Nanobody substitutions against a putative 3-methyladenine DNA glycosylase

The target is a putative 3-methyladenine DNA glycosylase from the Bacteroidota/Chlorobiota group.

Target sequence: MNSKIPEKDFYLNDALTVSKELLGMLLVRKTGKKFAAVRIVETEAYIGEHDPACHAFGKVTNRNSVMFGQEGRAYVYFIYGYYYCFNAVCGKEGVGNAVLIRAGEPEQGIDIMRFNRPDVKNDIELTNGPSKLCMALNIDKTLNGSDITDPESKVFITGNSGTDDFDINISRRIGLNKGIEFPYRFFIKDNPYVTKHKFNKEIINN

Starting nanobody, numbered sequentially along the chain: QVQLVESGGGLVQVGGSLRLSCVVSGSIFSGLRMGWYRQAPGKRREMVADISSFGTTNYAGSVKGRFTISRDNAKKTSYLQMNNVKPEDTGVYYCRLFSRDSYWGQGTQVTVSS

Here is the predicted structure of the unmutated complex.
Amino acid sequence: MNSKIPEKDFYLNDALTVSKELLGMLLVRKTGKKFAAVRIVETEAYIGEHDPACHAFGKVTNRNSVMFGQEGRAYVYFIYGYYYCFNAVCGKEGVGNAVLIRAGEPEQGIDIMRFNRPDVKNDIELTNGPSKLCMALNIDKTLNGSDITDPESKVFITGNSGTDDFDINISRRIGLNKGIEFPYRFFIKDNPYVTKHKFNKEIINN
Amino acid sequence: QVQLVESGGGLVQVGGSLRLSCVVSGSIFSGLRMGWYRQAPGKRREMVADISSFGTTNYAGSVKGRFTISRDNAKKTSYLQMNNVKPEDTGVYYCRLFSRDSYWGQGTQVTVSS
């Protein structure tokens, strides 16, 4: 593994910065000798200090304790009895910030993703949502707390030699009933793997 | 390509002061944290201080109260003010933009003499 993996100090940046910077990077799932990887195309920022939609808003719990720990860790949580969501912890230890990886474009190991999601007919539908992504990559709670800056981890985030030759769109976050006005969703413009949603047409530009 | 150029190193007497500068060039996301690391001979590179784009700082315990980090976003420059230096502060000082890329420049030598 080469030096494409960000150092932990990259994850000391705030969640808005990390959300944008992770676009175009690879989320890699290592299972034995096999790799499955998606290019990250959609992220959301969660900021524990002021965002009521953030799991870290308020009190430390067993569920959210990883969010308060070391930066550059995976925070994987279970929702609706069936689904996992994958987050990268960011900000100084104790702050409670995270970036949700919402969607990816298969880069390597699409056969693994098809095996994990055998009822999906359209490859775009393998990974164009946060729970879909976790199912396709076989990400579950056992990966919670993993060091995403370590290539020996079962899950990590790495760059590639390519440039970020794309435009970024900003919108409100999907599926919230609190903190709904915050412009904390970031996605690659015109990418077909971005979650299908009406907010894709309601862009908040600077 | 991002480049980091450190300057201001040199010889300084114990108890003295020195100011290091780091200019960042190339395509840069200005919201990134900037910081300073140092490496003494035979030792691992260690964090010294870092600063967010809006001025929030963090310091290693060994330098807290003696060193001050600051930045000028318009000039894309970070400064490390080193006061009351000790022999343990001797080493090569590297500035760092907390980017996805792991670039290390050539650094600037600081030598503290008694």
């Amino acid at each position: 593994m080469n030096s494409k993996i960000p150092e932990k100090d990259f994850y000391l940046n705030d969640a808005l910065t990390v959300s944008k910077e992770l676009l175009g990077m690879l989320l890699v799932r290592k299972t034995g000798k096999k790799f499955a990887a998606v290019r990250i195309v959609e992220t959301e920022a969660y900021i524990g200090e002021h965002d009521p939609a953030c799991h870290a808003f308020g009190k430390v719990t067993n569920r959210n304790s990883v969010m308060f720990g070391q930066e550059g860790r995976a925070y994987v949580y279970f929702i609706y009895g069936y689904y996992y969501c994958f987050n990268a912890v960011c900000g100084k230890e104790g702050v409670g910030n995270a970036v949700l990886i919402r969607a990816g474009e298969p880069e390597q190991g699409i056969d693994i993703m098809r095996f994990n999601r055998p009822d999906v007919k359209n490859d775009i539908e393998l990974t164009n949502g946060p729970s879909k992504l976790c199912m396709a990559l076989n990400i579950d709670k056992t990966l919670n707390g993993s060091d995403i800056t370590d290539p020996e981890s079962k899950v990590f985030i790495t760059g590639n030699s390519g440039t970020d030759d794309f435009d970024i769109n900003i919108s409100r976050r999907i599926g919230l009933n609190k903190g709904i006005e915050f412009p904390y969703r970031f996605f690659i413009k015109d990418n077909p793997y971005v979650t299908k949603h009406k907010f894709n047409k309601e862009i908040i530009n600077n | 390509q991002v480049q980091l150029v450190e300057s201001g190193g040199g010889l300084v007497q114990v108890g003295g002061s020195l100011r290091l500068s780091c200019v960042v060039s190339g395509s840069i996301f200005s919201g990134l944290r900037m910081g300073w690391y140092r490496q003494a001979p035979g030792k691992r590179r260690e964090m010294v201080a870092d600063i967010s784009s809006f001025g929030t700082t963090n310091y290693a315990g060994s330098v807290k109260g003696r060193f001050t980090i600051s930045r000028d976003n318009a000039k894309k420059t970070s400064y490390l003010q080193m006061n009351n230096v000790k022999p343990e502060d001797t080493g090569v000082y590297y500035c760092r933009l907390f980017s996805r890329d792991s670039y290390w420049g050539q650094g600037t030598q600081v030598t503290v003499s008694s």

Every structure and binding outcome described here is a computational prediction, not a measurement.

Problem 1. The binder's N58, in CDR2, hydrogen-bonds to target K92, and its S102, in CDR3, grazes target E7. What does N58D+S102G do?

Solution. Predicted affinity increases, and both substitutions are carried forward. D58 lies against target K92 in a salt bridge, while G102 brushes target K4. Binder R33 gains a hydrogen bond to the target L12 backbone, and binder Y37 loses one to target D9. A charged partner for the lysine plausibly helps, though this trial cannot separate the two substitutions.

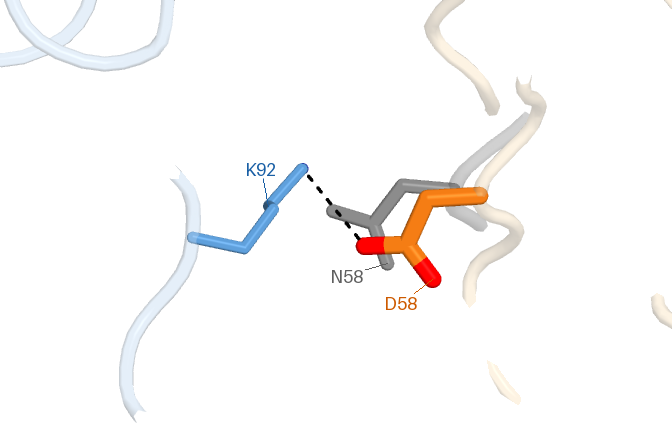
N58D beside target K92, with the old side chain in gray, the new one in orange and the target in blue. The close-ups each come from a single predicted structure, whose polar contacts are dashed; only those that persist from model to model count as bonds in the text.

Problem 2. In the best design so far, D50 in CDR2 forms a salt bridge with target K92. F98 in CDR3 rests on target D9 and L12, with a backbone hydrogen bond to target N13. How does D50E+F98L fare?

Solution. It underperforms badly in silico and is dropped. No reliable binding pose emerges, so there are no new contacts to read. The longer acid may be misplaced, or leucine may cover less surface than the ring.

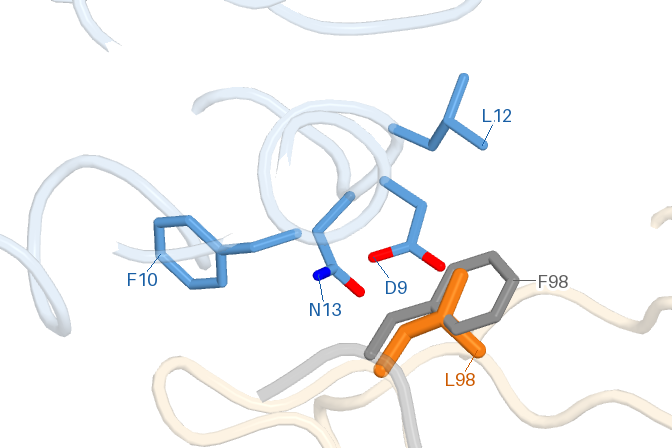
F98L with target D9, F10, L12 and N13.

Problem 3. Binder R33, in CDR1, lies against target L12, hydrogen-bonds to its backbone, and uses its own backbone to bond with target N13. It also sits near the like-charged target K92. Binder S99, in CDR3, grazes target F10. What follows from R33I+S99I?

Solution. Predicted affinity falls sharply, and the pair is discarded. The binder cannot be placed with confidence. Isoleucine lacks arginine's side-chain hydrogen bonding, and position 99 may have little room for a branched residue.

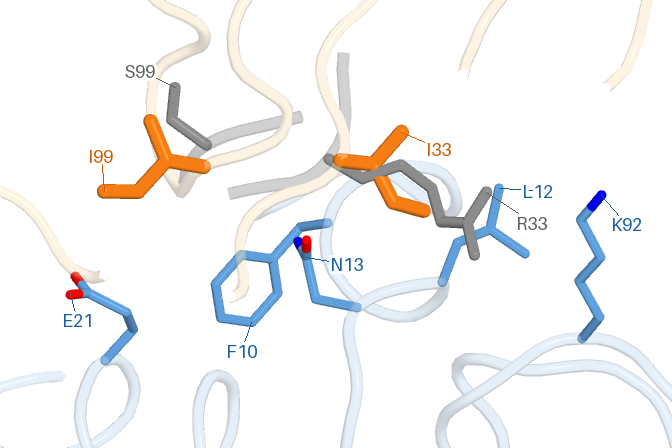
R33I+S99I with target F10, L12, N13, E21 and K92.

Problem 4. Binder G31, in CDR1, makes a backbone hydrogen bond to target T17, T57 in CDR2 has no lasting contact, and F98 covers target D9 and L12. What is the effect of G31T+T57P+F98Y?

Solution. The modelled interaction gets stronger, making this the best design so far. Y98 keeps the phenylalanine's contacts, T31 only brushes target T17, and P57 stays clear. Nearby, binder F29 gains packing against target K20 and I168, and binder S30 a backbone hydrogen bond to target E21. A better-seated CDR1 may contribute, but no single substitution can take the credit.

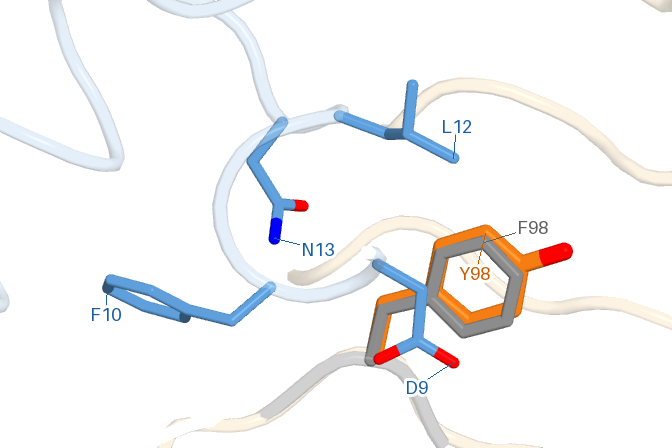
F98Y with target D9, F10, L12 and N13.

Problem 5. Binder D58 pairs with target K92, Y98 rests on target D9 and L12, and D101 in CDR3 has a backbone hydrogen bond to target K4. How does D58Q+Y98V+D101Y compare?

Solution. It is predicted to bind far worse and is set aside. Q58 lets go of target K92, and V98 keeps target D9 and N13 but no longer reaches L12. Y101 adds a hydrogen bond to target D164, which apparently cannot repay a lost salt bridge and reduced hydrophobic cover.

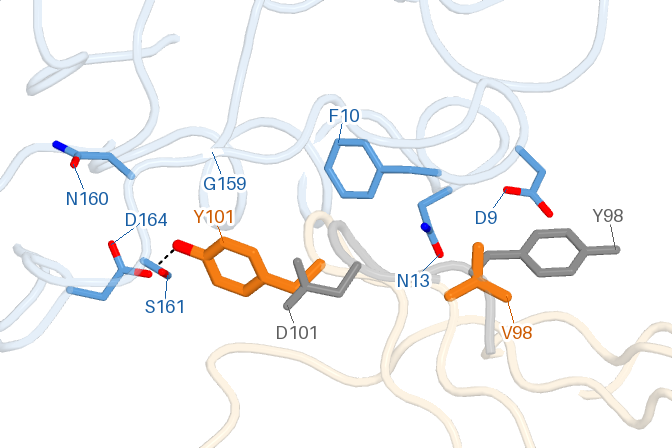
Y98V+D101Y with target D9, F10, N13 and D164.

Problem 6. In CDR1, binder F29 lies against target K20, E21 and I168, and L32 against target E21. R96, in CDR3, forms salt bridges with target E7 and D9. What happens with F29K+L32T+R96H?

Solution. Predicted affinity is much lower, so none is kept. K29 and T32 only skim the target. H96 touches and hydrogen-bonds to target D9, but the salt bridges vanish. Histidine is shorter than arginine and mostly neutral, so it probably suits this acidic patch poorly, and the thinner CDR1 packing may add to the loss.

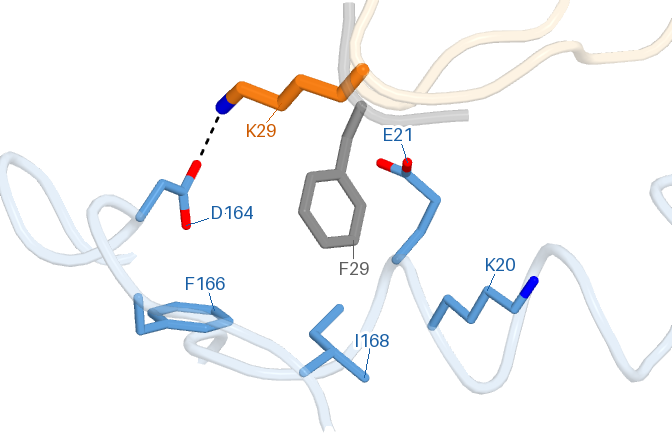
F29K with target K20, E21, D164, F166 and I168.

Problem 7. Binder I28, in CDR1, has no stable contact, and F54 in CDR2 leans on target D14. R100, in CDR3, lies along target F10, E21 and M25, bonds to the E21 backbone, and forms salt bridges with E21 and D164. What does I28L+F54D+R100K do?

Solution. Predicted affinity is about the same, and the best design so far stays. L28 grazes target E21, while D54 and binder F29 lose their packing. K100 gives up target D164 but retains F10, M25 and the bonds to E21, and adds P6. Another long, positive side chain seems able to do much of arginine's work.

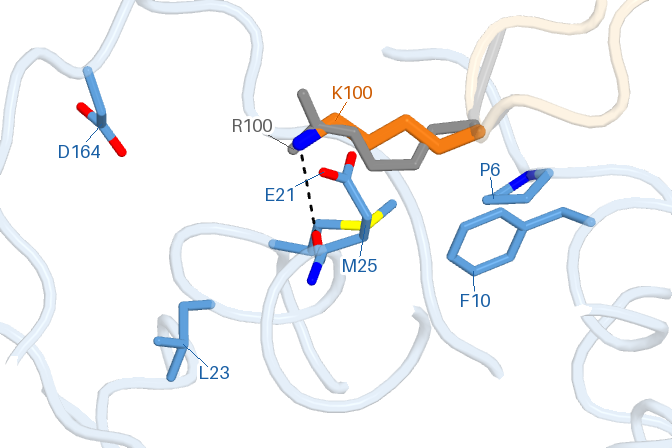
R100K with target P6, F10, E21, L23, M25 and D164.

Problem 8. Binder L32 rests on target E21, F54 on target D14, and R100 spans target F10, E21, M25 and D164. What comes of L32T+F54I+R100K?

Solution. The modelled interaction gets much weaker, and the variant is dropped. K100 behaves much as before, I54 makes no lasting contact, and T32 leaves target E21, just brushing N13. Since trial 7 tolerates R100K and the loss of F54, suspicion falls on the short T32, although I54 could also matter.

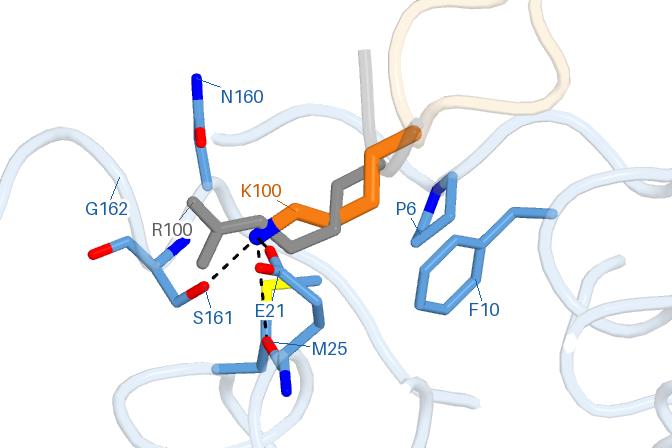
R100K with target P6, F10, E21 and M25.

Problem 9. Binder I28 has no stable contact, L32 lies against target E21, and F54 against target D14. How does I28L+L32H+F54S perform?

Solution. It outperforms the best design so far in silico and takes its place. H32 lies against both target T17 and E21, L28 grazes E21, and S54 stays clear. Binder T31 gains a backbone hydrogen bond to target T17 and binder R96 settles against target D9, while binder F29 loses its packing. Histidine's polar ring may suit this polar stretch of helix, though its effect is not isolated.

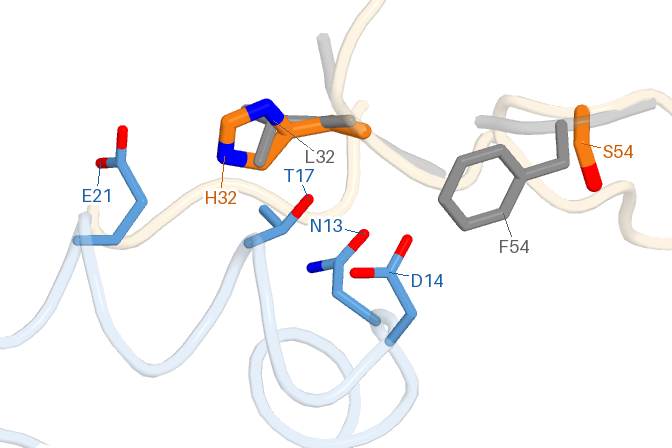
L32H+F54S with target N13, D14, T17 and E21.

Problem 10. Binder H32 sits on target T17 and E21, D50 pairs with target K92, and Y98 covers target D9 and L12. What does H32Y+D50N+Y98F bring?

Solution. Predicted affinity decreases, so these are not retained. Y32 touches and hydrogen-bonds to target E21 but leaves T17, as does the backbone bond from binder T31. Neutral N50 releases target K92, while F98 keeps the tyrosine's contacts. The lost salt bridge and looser hold on the helix are plausible causes.

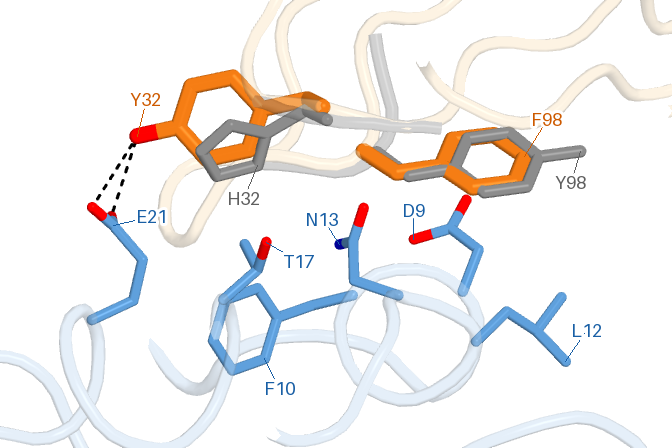
Y98F+H32Y with target D9, F10, L12, N13, T17 and E21.

Problem 11. Binder H32 contacts target T17 and E21, S99 skims target F10, and the D101 backbone bonds to target K4. What results from H32N+S99V+D101Y?

Solution. The variant is predicted to bind far worse and is discarded. N32 trades its helix packing for a hydrogen bond to target N13, and V99 still only skims F10. Y101 lies against target K4, M25 and G159 but loses the backbone bond. Added surface there seemingly cannot offset the lost contacts.

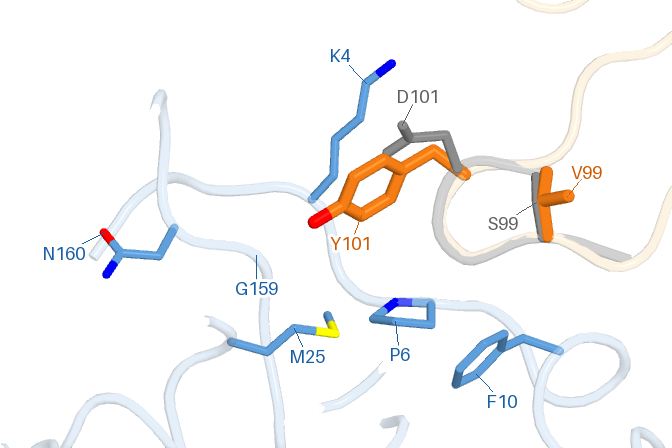
D101Y+S99V with target K4, P6, F10, M25 and G159.

Problem 12. Binder T31 bonds through its backbone to target T17, while M34 in CDR1 and S54 in CDR2 have no lasting contacts. What is the effect of T31S+M34V+S54D?

Solution. Predicted affinity is essentially unchanged, and the best design so far stands. S31 keeps the bond, which needs no particular side-chain group, and V34 and D54 remain off the target. That probably explains the indifference.

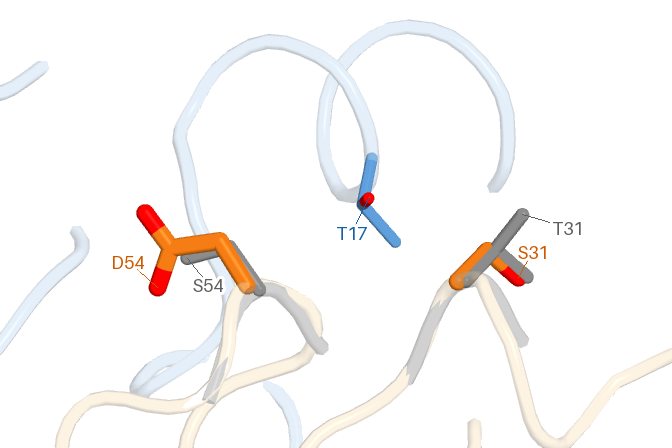
T31S+S54D with target T17.

Problem 13. Binder R33 touches target L12 and bonds to its backbone, close to the positive target K92. Y98 rests on target D9 and L12. How does R33Y+Y98F fare?

Solution. The modelled interaction gets weaker, and the pair is dropped. Y33 lies against target L12, N13 and K92 and removes the like-charge pairing, but the bond to the L12 backbone disappears, as does binder D58's packing on target K92. These losses may outweigh the relief. F98 shows the same contacts as tyrosine, yet a cost from its missing hydroxyl cannot be excluded.

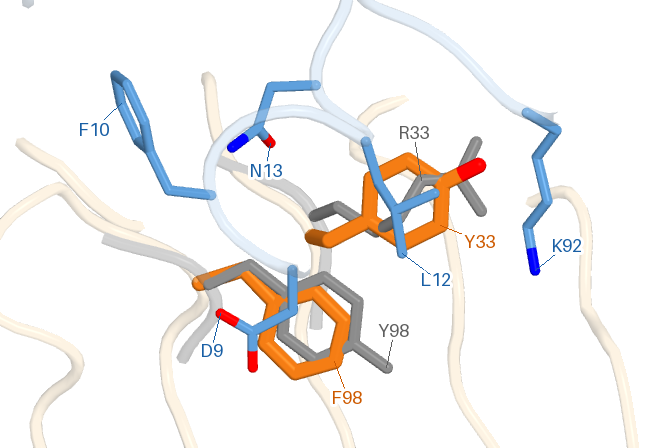
R33Y+Y98F with target D9, F10, L12, N13 and K92.

Problem 14. Binder D50 forms a salt bridge with target K92, S53 in CDR2 grazes target D14, and S99 grazes target F10. What does D50E+S53G+S99T do?

Solution. Predicted affinity decreases steeply, and nothing is carried forward. E50 keeps the salt bridge, G53 loses a marginal contact, and T99 still brushes target F10. The contacts do not explain so large a drop.

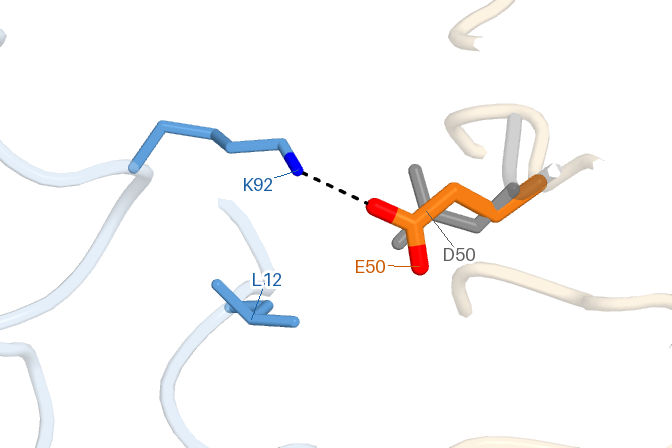
D50E with target L12 and K92.

Problem 15. The backbone of binder T31 bonds to target T17, and Y98 lies on target D9 and L12. What follows from T31L+Y98R?

Solution. The variant underperforms heavily in silico and is set aside. It yields no trustworthy pose. Arginine might seem a match for target D9, but it removes the ring over L12 and adds positive charge near binder R96. Leucine may also be too bulky at 31.

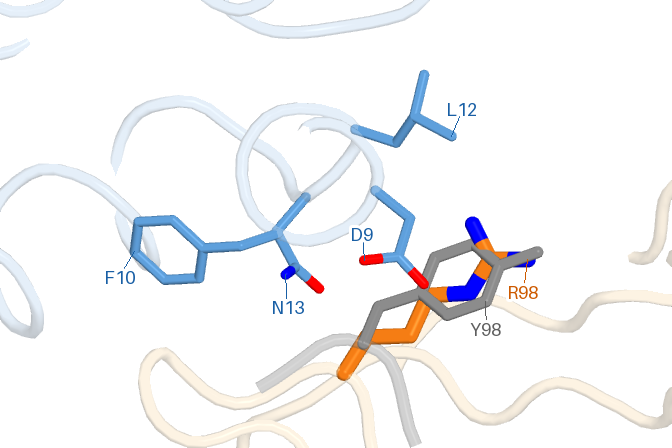
Y98R with target D9, F10, L12 and N13.

Problem 16. Binder R33 engages target L12 and N13, S53 brushes target D14, and G102 brushes target K4. How does R33F+S53Y+G102E compare?

Solution. Predicted affinity is far lower, so all three are dropped. The modelled placement is unreliable, leaving the cause open. Phenylalanine cannot donate arginine's hydrogen bond, and tyrosine at 53 could crowd the interface.

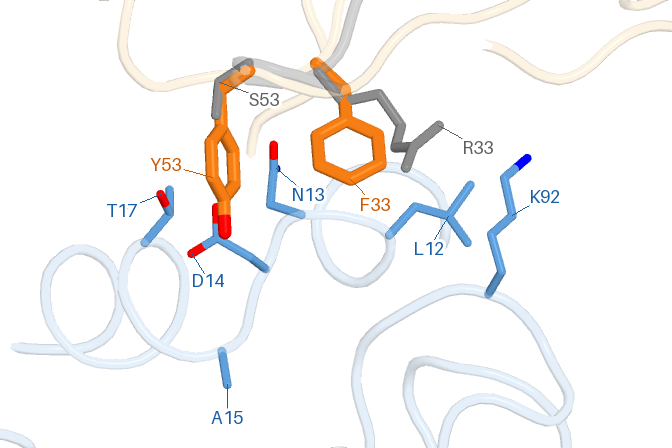
R33F+S53Y laid onto the earlier design's pose, with target L12, N13, D14, T17 and K92.

Problem 17. Binder D50 pairs with target K92, R96 with target E7 and D9, and S99 skims target F10. What happens with D50N+R96H+S99F?

Solution. It is predicted to bind much worse and is not kept. No dependable pose is found. Removing complementary charges at two separate patches is a likely cause, perhaps compounded by bulk at 99.

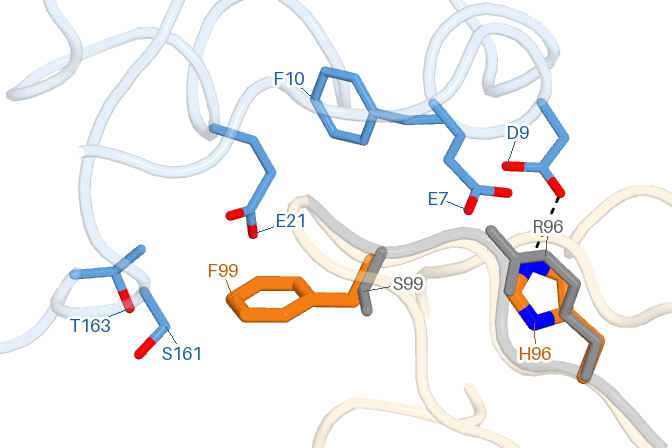
R96H+S99F with target E7, D9, F10 and E21.

Problem 18. Binder H32 rests on target T17 and E21, D58 forms a salt bridge with target K92, and S99 grazes target F10. What comes of H32T+D58E+S99W?

Solution. The modelled interaction gets far weaker, and the variant is discarded. Its pose is too uncertain to interpret. Threonine at 32 and larger residues at 99 repeatedly accompany steep losses, so both are suspects, though the longer E58 may contribute.

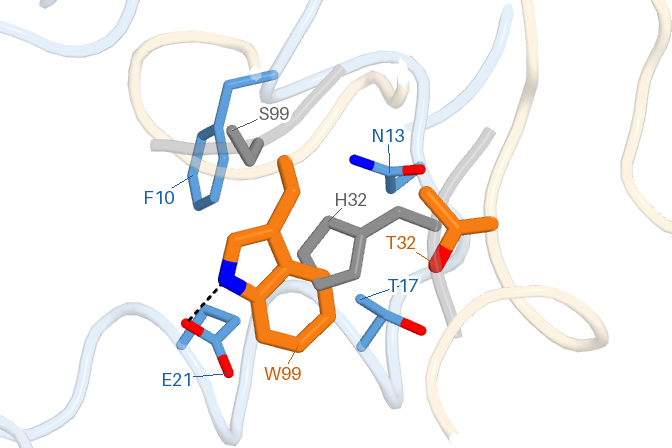
H32T+S99W with target F10, N13, T17 and E21.

The best design overall comes from trial 9 and carries I28L+G31T+L32H+F54S+T57P+N58D+F98Y+S102G. Its interface is modelled with confidence, and it is predicted to bind far better than the starting nanobody.

Final sequence: QVQLVESGGGLVQVGGSLRLSCVVSGSLFSTHRMGWYRQAPGKRREMVADISSSGTPDYAGSVKGRFTISRDNAKKTSYLQMNNVKPEDTGVYYCRLYSRDGYWGQGTQVTVSS

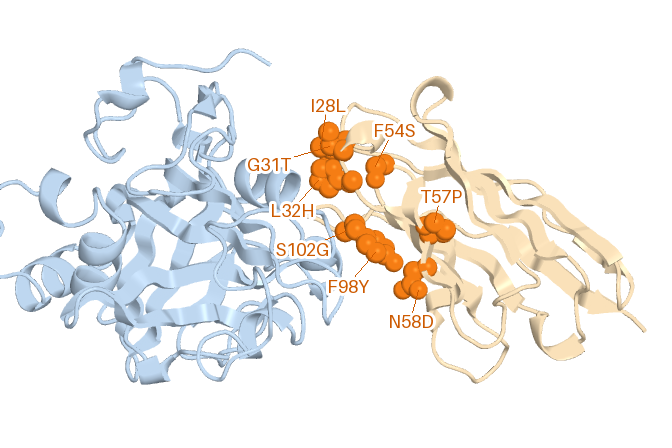
The whole final complex, with the target in pale blue, the binder in pale orange and side chains that differ from the start as orange spheres.

For this target, the predictions favor a CDR3 with arginine at 96 for target E7 and D9, an aromatic ring at 98, preferably tyrosine, over target D9 and L12, and a long positive residue at 100 along target F10, E21 and M25. In CDR1 they favor a small residue at 31, histidine at 32 against target T17 and E21, and arginine at 33 to bond with the target L12 backbone. In CDR2 they favor aspartates at 50 and 58, both paired with target K92, while position 54 is more forgiving.

The predictions argue against neutralizing or lengthening those aspartates, putting threonine or asparagine at 32, replacing the arginines at 33 and 96, removing the ring at 98, enlarging S99, or placing tyrosine at 101. Because every trial combines substitutions, these preferences are inferences from patterns across variants.